The target is inositol-phosphate phosphatase from Pentapetalae.

Target sequence: MHLFTGVHGKGAFLNGKPIKVSSQSELVKSLLATEVGTKRDKSTVDATTNRINSLLFKVRSLRMTGSCALNLCGIACGRIDLFYLTGYGGPWDVAGGAVIVKEARGIIYDPSGKDFDITSQRVAASNPLLKEAFVEVLQQSE

Starting antibody Fv, numbered sequentially along each chain: VH: EVKLLESGPGLVQPSQTLSLTCTVSGFSLTKYTISWVRQPPGKGLEWIAAISPKGDKEYNSALKSRLSINRDTSKSQVFLKMNSLQTEDTAIYFCTRTKENGGFTYWGPGTMVTVSS VL: DIQMTQSPPSLSASLGDKVTITCQASQDVFLFLAWYQQKPGKAPRQLIRYARLRSLGTPSRFSGSGSGRDFSFSISNVASEDIASYYCLQSDSLSTFGAGTKLEIK

In silico complex, binder last:
């Protein structure tokens, strides 16, 4: 059983043991999680595939679990290094995971590098070392 | 442009209360933590207090009983009070800004406080 | 509270040397360590944040490394303008400076 917990000011835990984000500093060695969504109109598919194509040249590999919450927990425990998603359903998809990432000493931000806005349906997460490089690649692929 | 500027009384007597103000510009106090750091003449740096974007307060444990930090976000000001001053509290007092545990990236020029009879 | 043990307390170098300053934390602070340069009469200037990232305007001859409890800061090709005091700071739990290192040029 895998139980991720995080309480403001108390840290992040997996089954009661403390966890933290990775210390990876190089984009080309980083594991990236994202999702492709379920929309299949041409413009959405083209945008998604263009972004994935650009990222494949910049990161070590991609992961897709199908869950925003699981990907944020993966960031928090260091299983993955980078996460982004656009078009999540609502604040409920990210709220718990965002707290857990922050308590695991990670950061949550908009893919543009601006402050995270839970209502924007846009999220990115990583350790602090990777943020600038990740945001640069994300903005170039848009 | 990000700026922080400290202001205070300069000279104070022992047992009095120190009141310092940090006036900031170029950013919102609701987005960044402000800390106070002091440096006695010829000595090292000592962090003393902080106030977070949400208004949570932290104090150096050795000084906590004498310290109070507050802010007025509408005036872009952070206030530090220190009671029961001693001559050992003579120092340059700086205010600083941080975000996301990145340390103190922006500093004011500091204000000298001398505690003397 | 987290204690930071910085060494050496003073350092004398020749121009062009490489020098290294260390900080050890009393507990794991992850990457939340920064390095500062302070010249007399001036506010400190952050050179390195998150243990390893140069802050804006930091020359490439300054570098940082480490994580957890053990951290190093190096100046390659020491120049006369590097005469200063250097401090580490942990910012994981509250904030704690190291005691400082004075760098002099012989």
């Amino acid at each position: 059983m895998h139980l991720f917990t995080g309480v403001h000011g108390k840290g992040a835990f997996l089954n009661g043991k403390p966890i933290k984000v990775s210390s990876q500093s190089e984009l080309v060695k980083s594991l990236l999680a994202t999702e492709v969504g379920t929309k299949r109109d041409k413009s959405t598919v083209d945008a998604t595939t263009n972004r994935i194509n650009s990222l494949l040249f910049k990161v070590r590999s991609l992961r897709m679990t199908g869950s925003c919450a699981l990907n944020l927990c993966g960031i928090a425990c260091g299983r993955i290094d980078l996460f982004y998603l656009t078009g999540y359903g609502g604040p409920w998809d990210v709220a718990g995971g965002a707290v857990i990432v922050k308590e695991a000493r990670g950061i949550i931000y908009d893919p543009s590098g601006k402050d995270f806005d839970i209502t924007s349906q846009r999220v990115a997460a990583s350790n602090p070392l990777l943020k600038e490089a990740f945001v640069e690649v994300l903005q170039q692929s848009e | 442009e990000v700026k922080l500027l400290e202001s205070g009384p300069g000279l104070v007597q022992p047992s009095q209360t120190l009141s310092l103000t940090c006036t900031v510009s170029g950013f919102s106090l609701t987005k960044y933590t402000i800390s106070w750091v002091r440096q006695p003449p010829g000595k090292g740096l000592e962090w003393i207090a902080a106030i977070s974007p949400k208004g949570d307060k932290e104090y150096n444990s050795a000084l906590k009983s004498r310290l109070s930090i507050n802010r007025d976000t509408s005036k872009s000001q952070v206030f530090l009070k220190m009671n029961s001053l001693q001559t050992e509290d003579t120092a340059i007092y700086f205010c600083t800004r941080t975000k996301e545990n990145g340390g103190f990236t922006y500093w004011g020029p500091g204000t000298m406080v001398t505690v003397s009879s | 509270d987290i204690q930071m043990t910085q060494s050496p307390p003073s350092l004398s170098a020749s121009l062009g040397d490489k020098v290294t300053i260390t900080c050890q934390a009393s507990q794991d602070v992850f990457l939340f360590l920064a390095w500062y340069q302070q010249k007399p009469g001036k506010a400190p200037r952050q050179l390195i944040r998150y243990a390893r990232l140069r802050s804006l305007g930091t020359p490439s001859r300054f570098s940082g490394s480490g994580s957890g409890r053990d951290f190093s800061f190096s100046i390659s090709n020491v120049a006369s303008e590097d005469i200063a005091s250097y401090y580490c700071l942990q910012s994981d739990s509250l904030s704690t400076f190291g005691a400082g290192t004075k760098l002099e040029i012989k």

All structures and binding effects described here are computed, and none has been measured.

## Trial 1: light-chain F32L/D92I

Both swaps involve residues that meet the target's Arg105: light-chain Phe32 in CDR-L1 rests against it, and light-chain Asp92 in CDR-L3 forms a salt bridge with it. Predicted affinity is far lower, so the starting design remains the incumbent, the best so far.

The variant cannot be placed on the target with confidence. Isoleucine has no charge to pair with arginine, which makes the salt bridge a likely casualty, but this trial alone cannot separate the swaps.

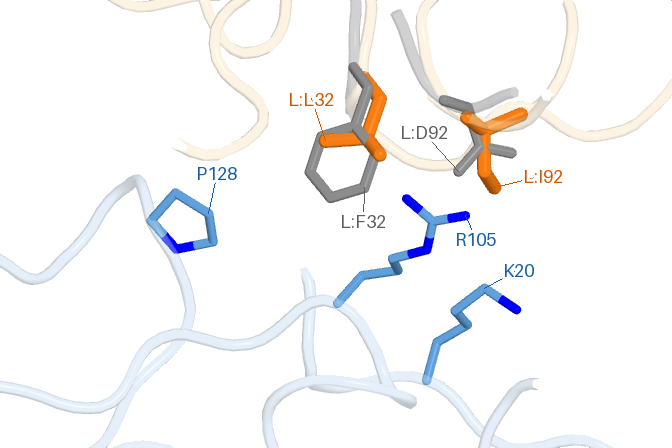
Light-chain F32L/D92I, with old side chains in gray, new ones in orange, and target Lys20, Arg105 and Pro128 in blue. The close-ups each come from a single predicted structure, whose polar contacts are dashed; the text follows the consensus of the predictions, so the two can differ.

## Trial 2: heavy-chain K54Y/D56T, light-chain F32L

Light-chain Phe32, beside target Arg105, again becomes leucine, this time with swaps at heavy-chain Lys54 and Asp56, CDR-H2 residues with no lasting hold on the target. The combination is predicted to be beneficial and becomes the incumbent.

Light-chain Leu32 still lies against Arg105, so that contact does not need an aromatic ring. Light-chain Asp92 gains a backbone hydrogen bond with Arg105, while light-chain Asp28 loses its salt bridge to target Lys20. Neither new heavy-chain residue engages the target consistently, leaving the source of the gain uncertain. D92I now looks the likelier problem in trial 1.

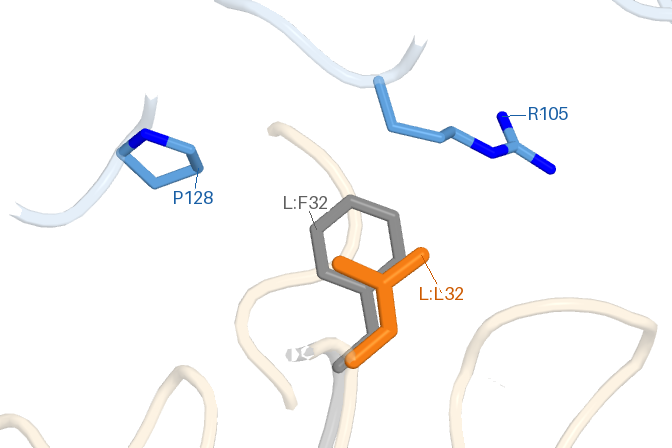
Light-chain F32L with target Arg105 and Pro128.

## Trial 3: heavy-chain N101D, light-chain F30L/D92E

Heavy-chain Asn101 in CDR-H3 only grazes target Arg105. Light-chain Phe30 covers target Lys20, Val21 and Arg105, and light-chain Asp92 holds that same arginine. The calculation strongly disfavors these swaps and finds no reliable binding arrangement.

Glutamate keeps the charge of aspartate but is one carbon longer, which may misalign the salt bridge. Leucine may also cover less surface than the phenylalanine ring. Swaps that look conservative can still alter the fit.

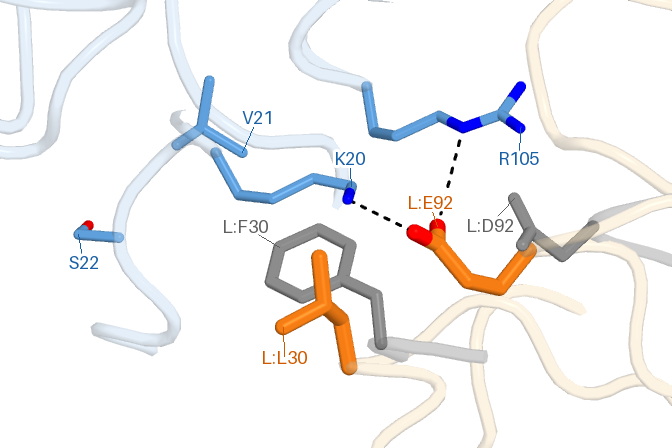
Light-chain F30L/D92E with target Lys20, Val21, Ser22 and Arg105.

## Trial 4: light-chain L31Q/L53Y

Light-chain Leu31 in CDR-L1 and Leu53 in CDR-L2 both sit against Leu129, on a target helix, and Leu31 also reaches target Ser23. Predicted affinity decreases sharply, and the incumbent stays.

The modelled complex is too uncertain to show new contacts. A hydrophobic patch around Leu129 plausibly suits leucines better than a polar glutamine or a bulky tyrosine, though either swap could be responsible.

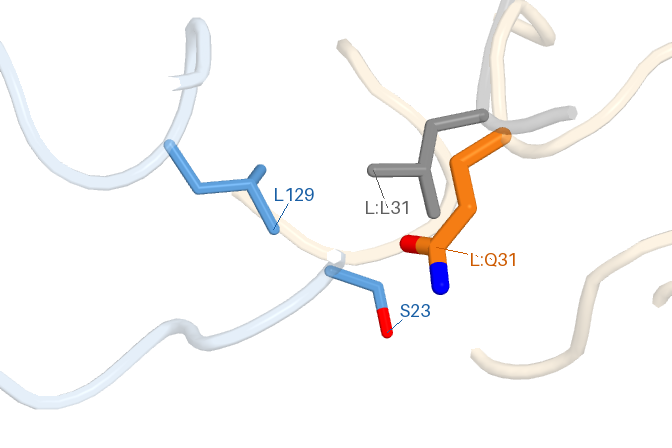
Light-chain L31Q, overlaid on the earlier design's pose, with target Ser23 and Leu129.

## Trial 5: heavy-chain K99N/E100R, light-chain L31F

In CDR-H3, heavy-chain Lys99 forms a salt bridge with target Asp115, and Glu100 leans on Ile107 in a target strand. Light-chain Leu31 touches target Ser23 and Leu129. Together, the swaps are predicted to be roughly neutral, and they are not carried forward.

Heavy-chain Asn99 gives up the salt bridge, and Arg100 brings a positive charge close to target Arg105. Light-chain Phe31 spreads over target Ser23, Asn127, Pro128 and Leu129, although its neighbor Phe30 loses touch with Arg105. Broader packing may be offsetting poorer electrostatics, so a neutral total does not show that each swap is harmless.

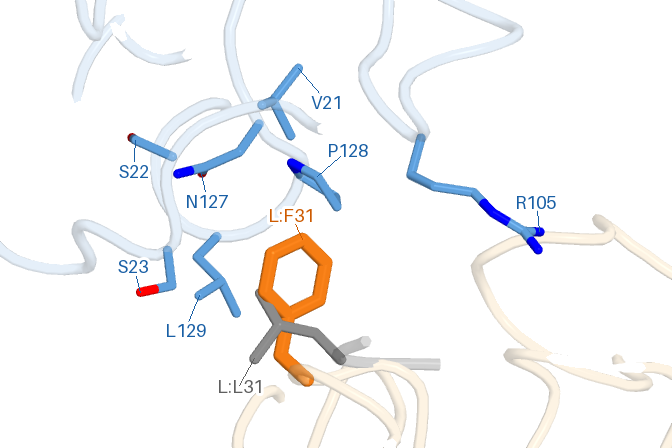
Light-chain L31F with nearby target residues, including Ser23, Asn127, Pro128 and Leu129.

## Trial 6: heavy-chain N101Y, light-chain R52H/D92W

Heavy-chain Asn101 brushes target Arg105, and light-chain Arg52 makes glancing contact with target Ser23 and Leu129. Light-chain Asp92 is salt-bridged and hydrogen-bonded to Arg105. This set is predicted to be very harmful.

No convincing complex emerges. Tryptophan puts a large, uncharged ring where a small acid met the arginine, a probable cause, though the other swaps may contribute.

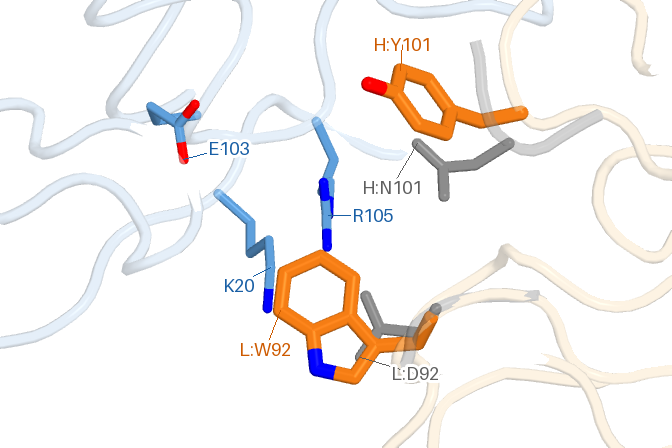
Heavy-chain N101Y and light-chain D92W, overlaid on the earlier design's pose, with target Lys20, Glu103 and Arg105.

## Trial 7: light-chain Y50V/D92L

Light-chain Tyr50 in CDR-L2 lies against target Pro128, while light-chain Asp92 pairs with target Arg105. With both replaced by aliphatic residues, predicted affinity is much lower than the incumbent's.

The antibody's position is left unresolved. Aromatic rings often fit well against proline, and valine may be too short to do the same job. Leucine, meanwhile, cannot supply the charge that attracts Arg105.

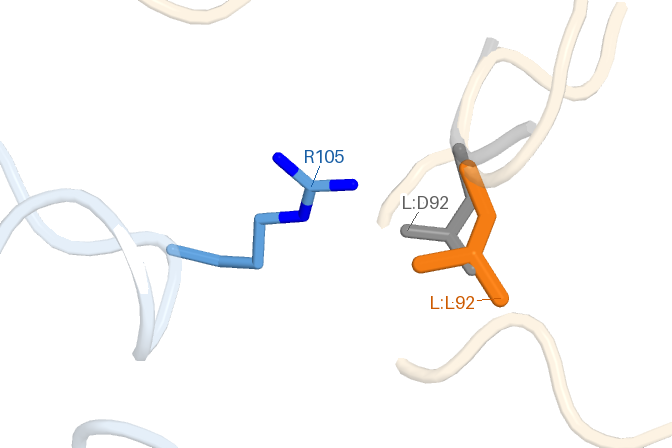
Light-chain D92L, overlaid on the earlier design's pose, with target Arg105.

## Trial 8: heavy-chain S52D/E100D

Heavy-chain Ser52 in CDR-H2 has no regular partner on the target, and heavy-chain Glu100 contacts target Ile107. Predicted affinity increases, making this variant the incumbent.

Asp52 forms a hydrogen bond with target His8, while the shorter Asp100 keeps both the Ile107 contact and the negative charge. A carboxylate is a good acceptor for histidine, so the added bond is an appealing explanation, although neither swap is tested alone.

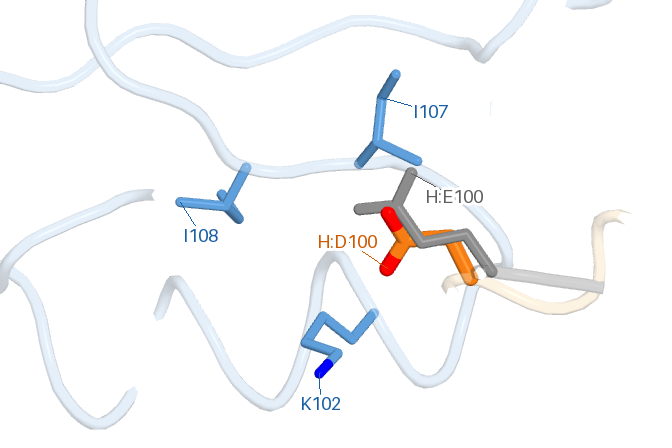
Heavy-chain E100D with target Lys102, Ile107 and Ile108.

## Trial 9: heavy-chain D52S/Y54K/D100E

These swaps restore the starting residues. In the incumbent, heavy-chain Asp52 hydrogen-bonds to target His8, Tyr54 now rests against that histidine too, and Asp100 touches target Ile107. The reversal is disfavored by the calculation and is dropped.

Neither Ser52 nor Lys54 keeps hold of the target, whereas Glu100 still meets Ile107. This suggests that the cost lies around His8, where an acceptor and an aromatic ring offer complementary ways to bind a histidine.

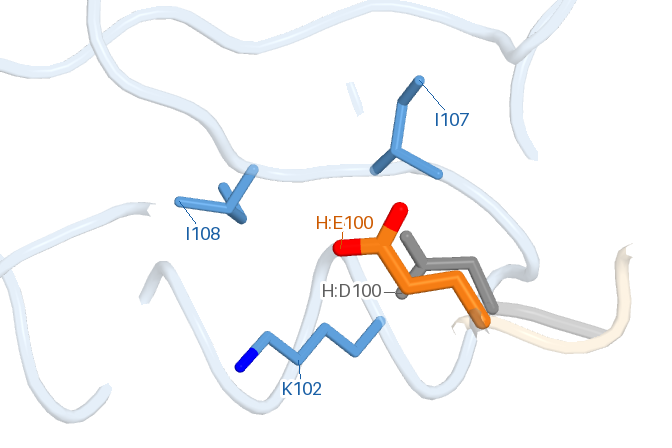
Heavy-chain D100E with target Lys102, Ile107 and Ile108.

## Trial 10: heavy-chain T98S/G102D

Heavy-chain Thr98 and Gly102 belong to CDR-H3, and neither touches the target consistently. The pair of swaps is predicted to be helpful, and both join the incumbent.

Ser98 and Asp102 make no stable contact either, so the contacts do not explain the gain. A change in loop shape or overall charge is possible, but speculative.

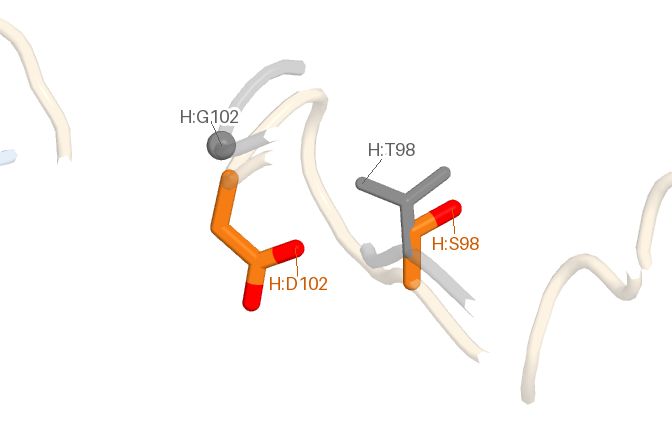
Heavy-chain T98S/G102D, with no target residue near enough to draw.

## Trial 11: light-chain F30L/Y50K/D92G

Light-chain Phe30 spans target Lys20, Val21 and Arg105, light-chain Tyr50 meets target Pro128, and light-chain Asp92 grips Arg105. Replacing them together is predicted to be strongly deleterious.

The calculation yields no trustworthy placement. The variant gives up both aromatic rings and the salt-bridging acid, which probably weakens several parts of the interface at once.

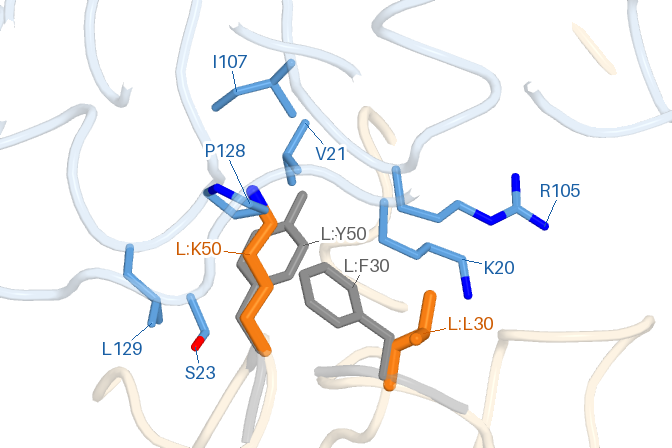
Light-chain F30L/Y50K, overlaid on the earlier design's pose, with target residues including Lys20, Val21, Arg105 and Pro128.

## Trial 12: heavy-chain Y54H/N101F, light-chain Y50K

Heavy-chain Tyr54 lies against target His8, heavy-chain Asn101 skims target Arg105, and light-chain Tyr50 covers target Pro128. Predicted affinity decreases steeply, so the incumbent is unchanged.

The binding mode becomes uncertain even though light-chain Asp92 is intact. A charged, flexible lysine may be a poor substitute for the ring on Pro128, but the heavy-chain swaps could share the blame.

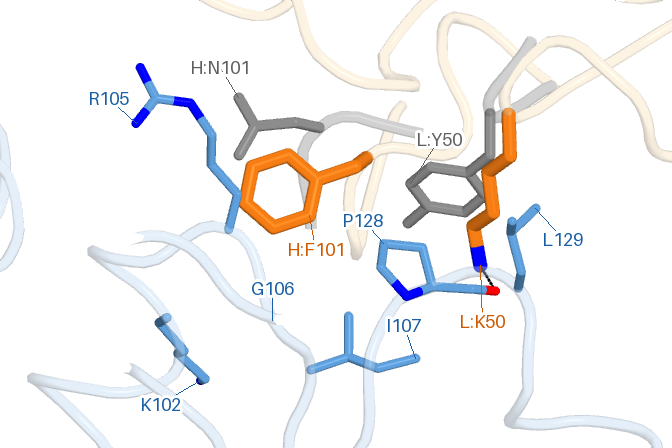
Light-chain Y50K and heavy-chain N101F with target residues including Lys102, Arg105, Ile107 and Pro128.

## Trial 13: heavy-chain K31Y/Y54I, light-chain L31E

Heavy-chain Lys31 in CDR-H1 only just reaches target Asp115, heavy-chain Tyr54 contacts target His8, and light-chain Leu31 sits on target Leu129. The variant is heavily disfavored by the calculation.

There is no dependable structure to inspect. As in trial 4, a polar residue replaces a leucine facing Leu129, and burying a charge there would probably be costly. Losing the ring beside His8 may add to the damage.

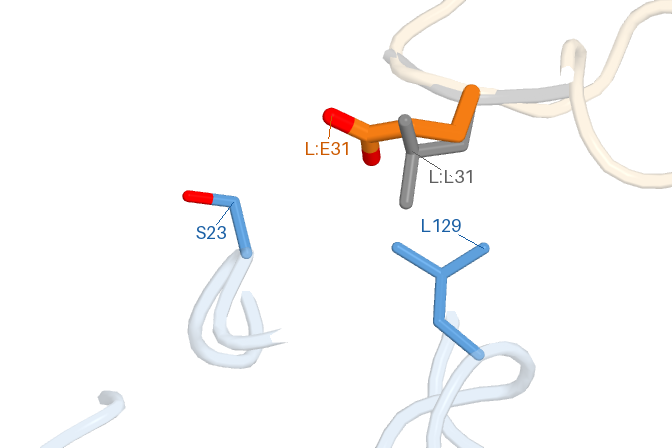
Light-chain L31E with target Ser23 and Leu129.

## Trial 14: heavy-chain D52L/N101Y, light-chain R52W

Heavy-chain Asp52 hydrogen-bonds to target His8, heavy-chain Asn101 lies at the edge of target Arg105, and light-chain Arg52 now rests on target Leu129. Predicted affinity is far lower with these swaps.

New contacts do form. Heavy-chain Tyr101 presses against Arg105 and hydrogen-bonds to the backbone of target Lys102. Light-chain Trp52 meets target Ser25 and Leu129, and light-chain Tyr50 gains contact with Leu129 as light-chain Leu53 loses it. Heavy-chain Leu52, however, lets go of His8. The losses may outweigh the additions, a reminder that new contacts do not guarantee better predicted binding.

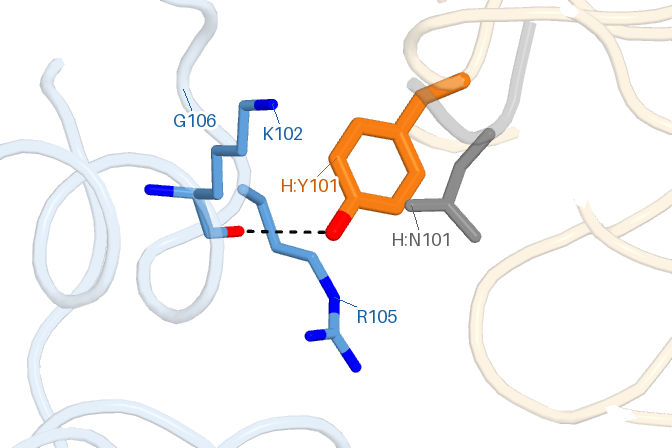
Heavy-chain N101Y with target Lys102, Arg105 and Gly106.

## Trial 15: heavy-chain T56L, light-chain Y50F

Heavy-chain Thr56 makes faint contact with target His8, and light-chain Tyr50 lies on target Pro128. The swaps are predicted to be very harmful, and the incumbent stands.

Leu56 still grazes His8 and Phe50 still covers Pro128, so the contacts leave the drop unexplained. Each swap removes a hydroxyl group, which might matter for solvation or loop shape.

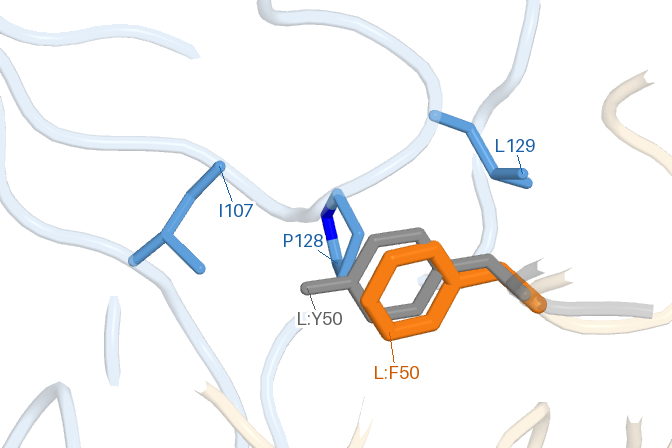
Light-chain Y50F with target Ile107, Pro128 and Leu129.

## The resulting design

The best design overall comes from trial 10. It carries heavy-chain S52D/K54Y/D56T/T98S/E100D/G102D and light-chain F32L. Its predicted affinity is far higher than the starting design's, and its interface is modelled with confidence.

Final sequence: VH: EVKLLESGPGLVQPSQTLSLTCTVSGFSLTKYTISWVRQPPGKGLEWIAAIDPYGTKEYNSALKSRLSINRDTSKSQVFLKMNSLQTEDTAIYFCTRSKDNDGFTYWGPGTMVTVSS VL: DIQMTQSPPSLSASLGDKVTITCQASQDVFLLLAWYQQKPGKAPRQLIRYARLRSLGTPSRFSGSGSGRDFSFSISNVASEDIASYYCLQSDSLSTFGAGTKLEIK

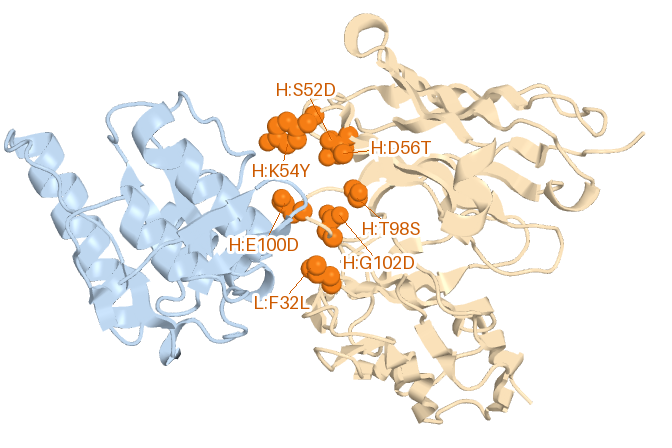
The whole final complex, with the target in pale blue, the binder in pale orange and side chains that differ from the start as orange spheres.

## What this target wants

Every trial combines swaps, so preferences at single positions are inferences. At target Arg105, the predictions favor light-chain Asp92 for the salt bridge, supported by hydrophobic side chains: light-chain Phe30, which also covers target Lys20 and Val21, and light-chain Leu32.

At target Pro128 and Leu129, they favor light-chain Tyr50 on the proline, with light-chain Leu31, Arg52 and Leu53 around the leucine. Phenylalanine may be tolerated at light-chain position 31.

On the heavy chain, they favor the acceptor Asp52 and the aromatic Tyr54 at target His8, and the short acid Asp100 at target Ile107. Target Asp115 takes a salt bridge from heavy-chain Lys99 and a hydrogen bond from heavy-chain Tyr32. Heavy-chain Ser98 and Asp102 are favored as a pair without a clear interface role.

The predictions argue most consistently against replacing light-chain Asp92, since every variant that does so fares far worse, even with glutamate. They also caution against replacing light-chain Tyr50, making light-chain position 31 polar, putting a large ring at heavy-chain position 101, and giving up the contacts with target His8.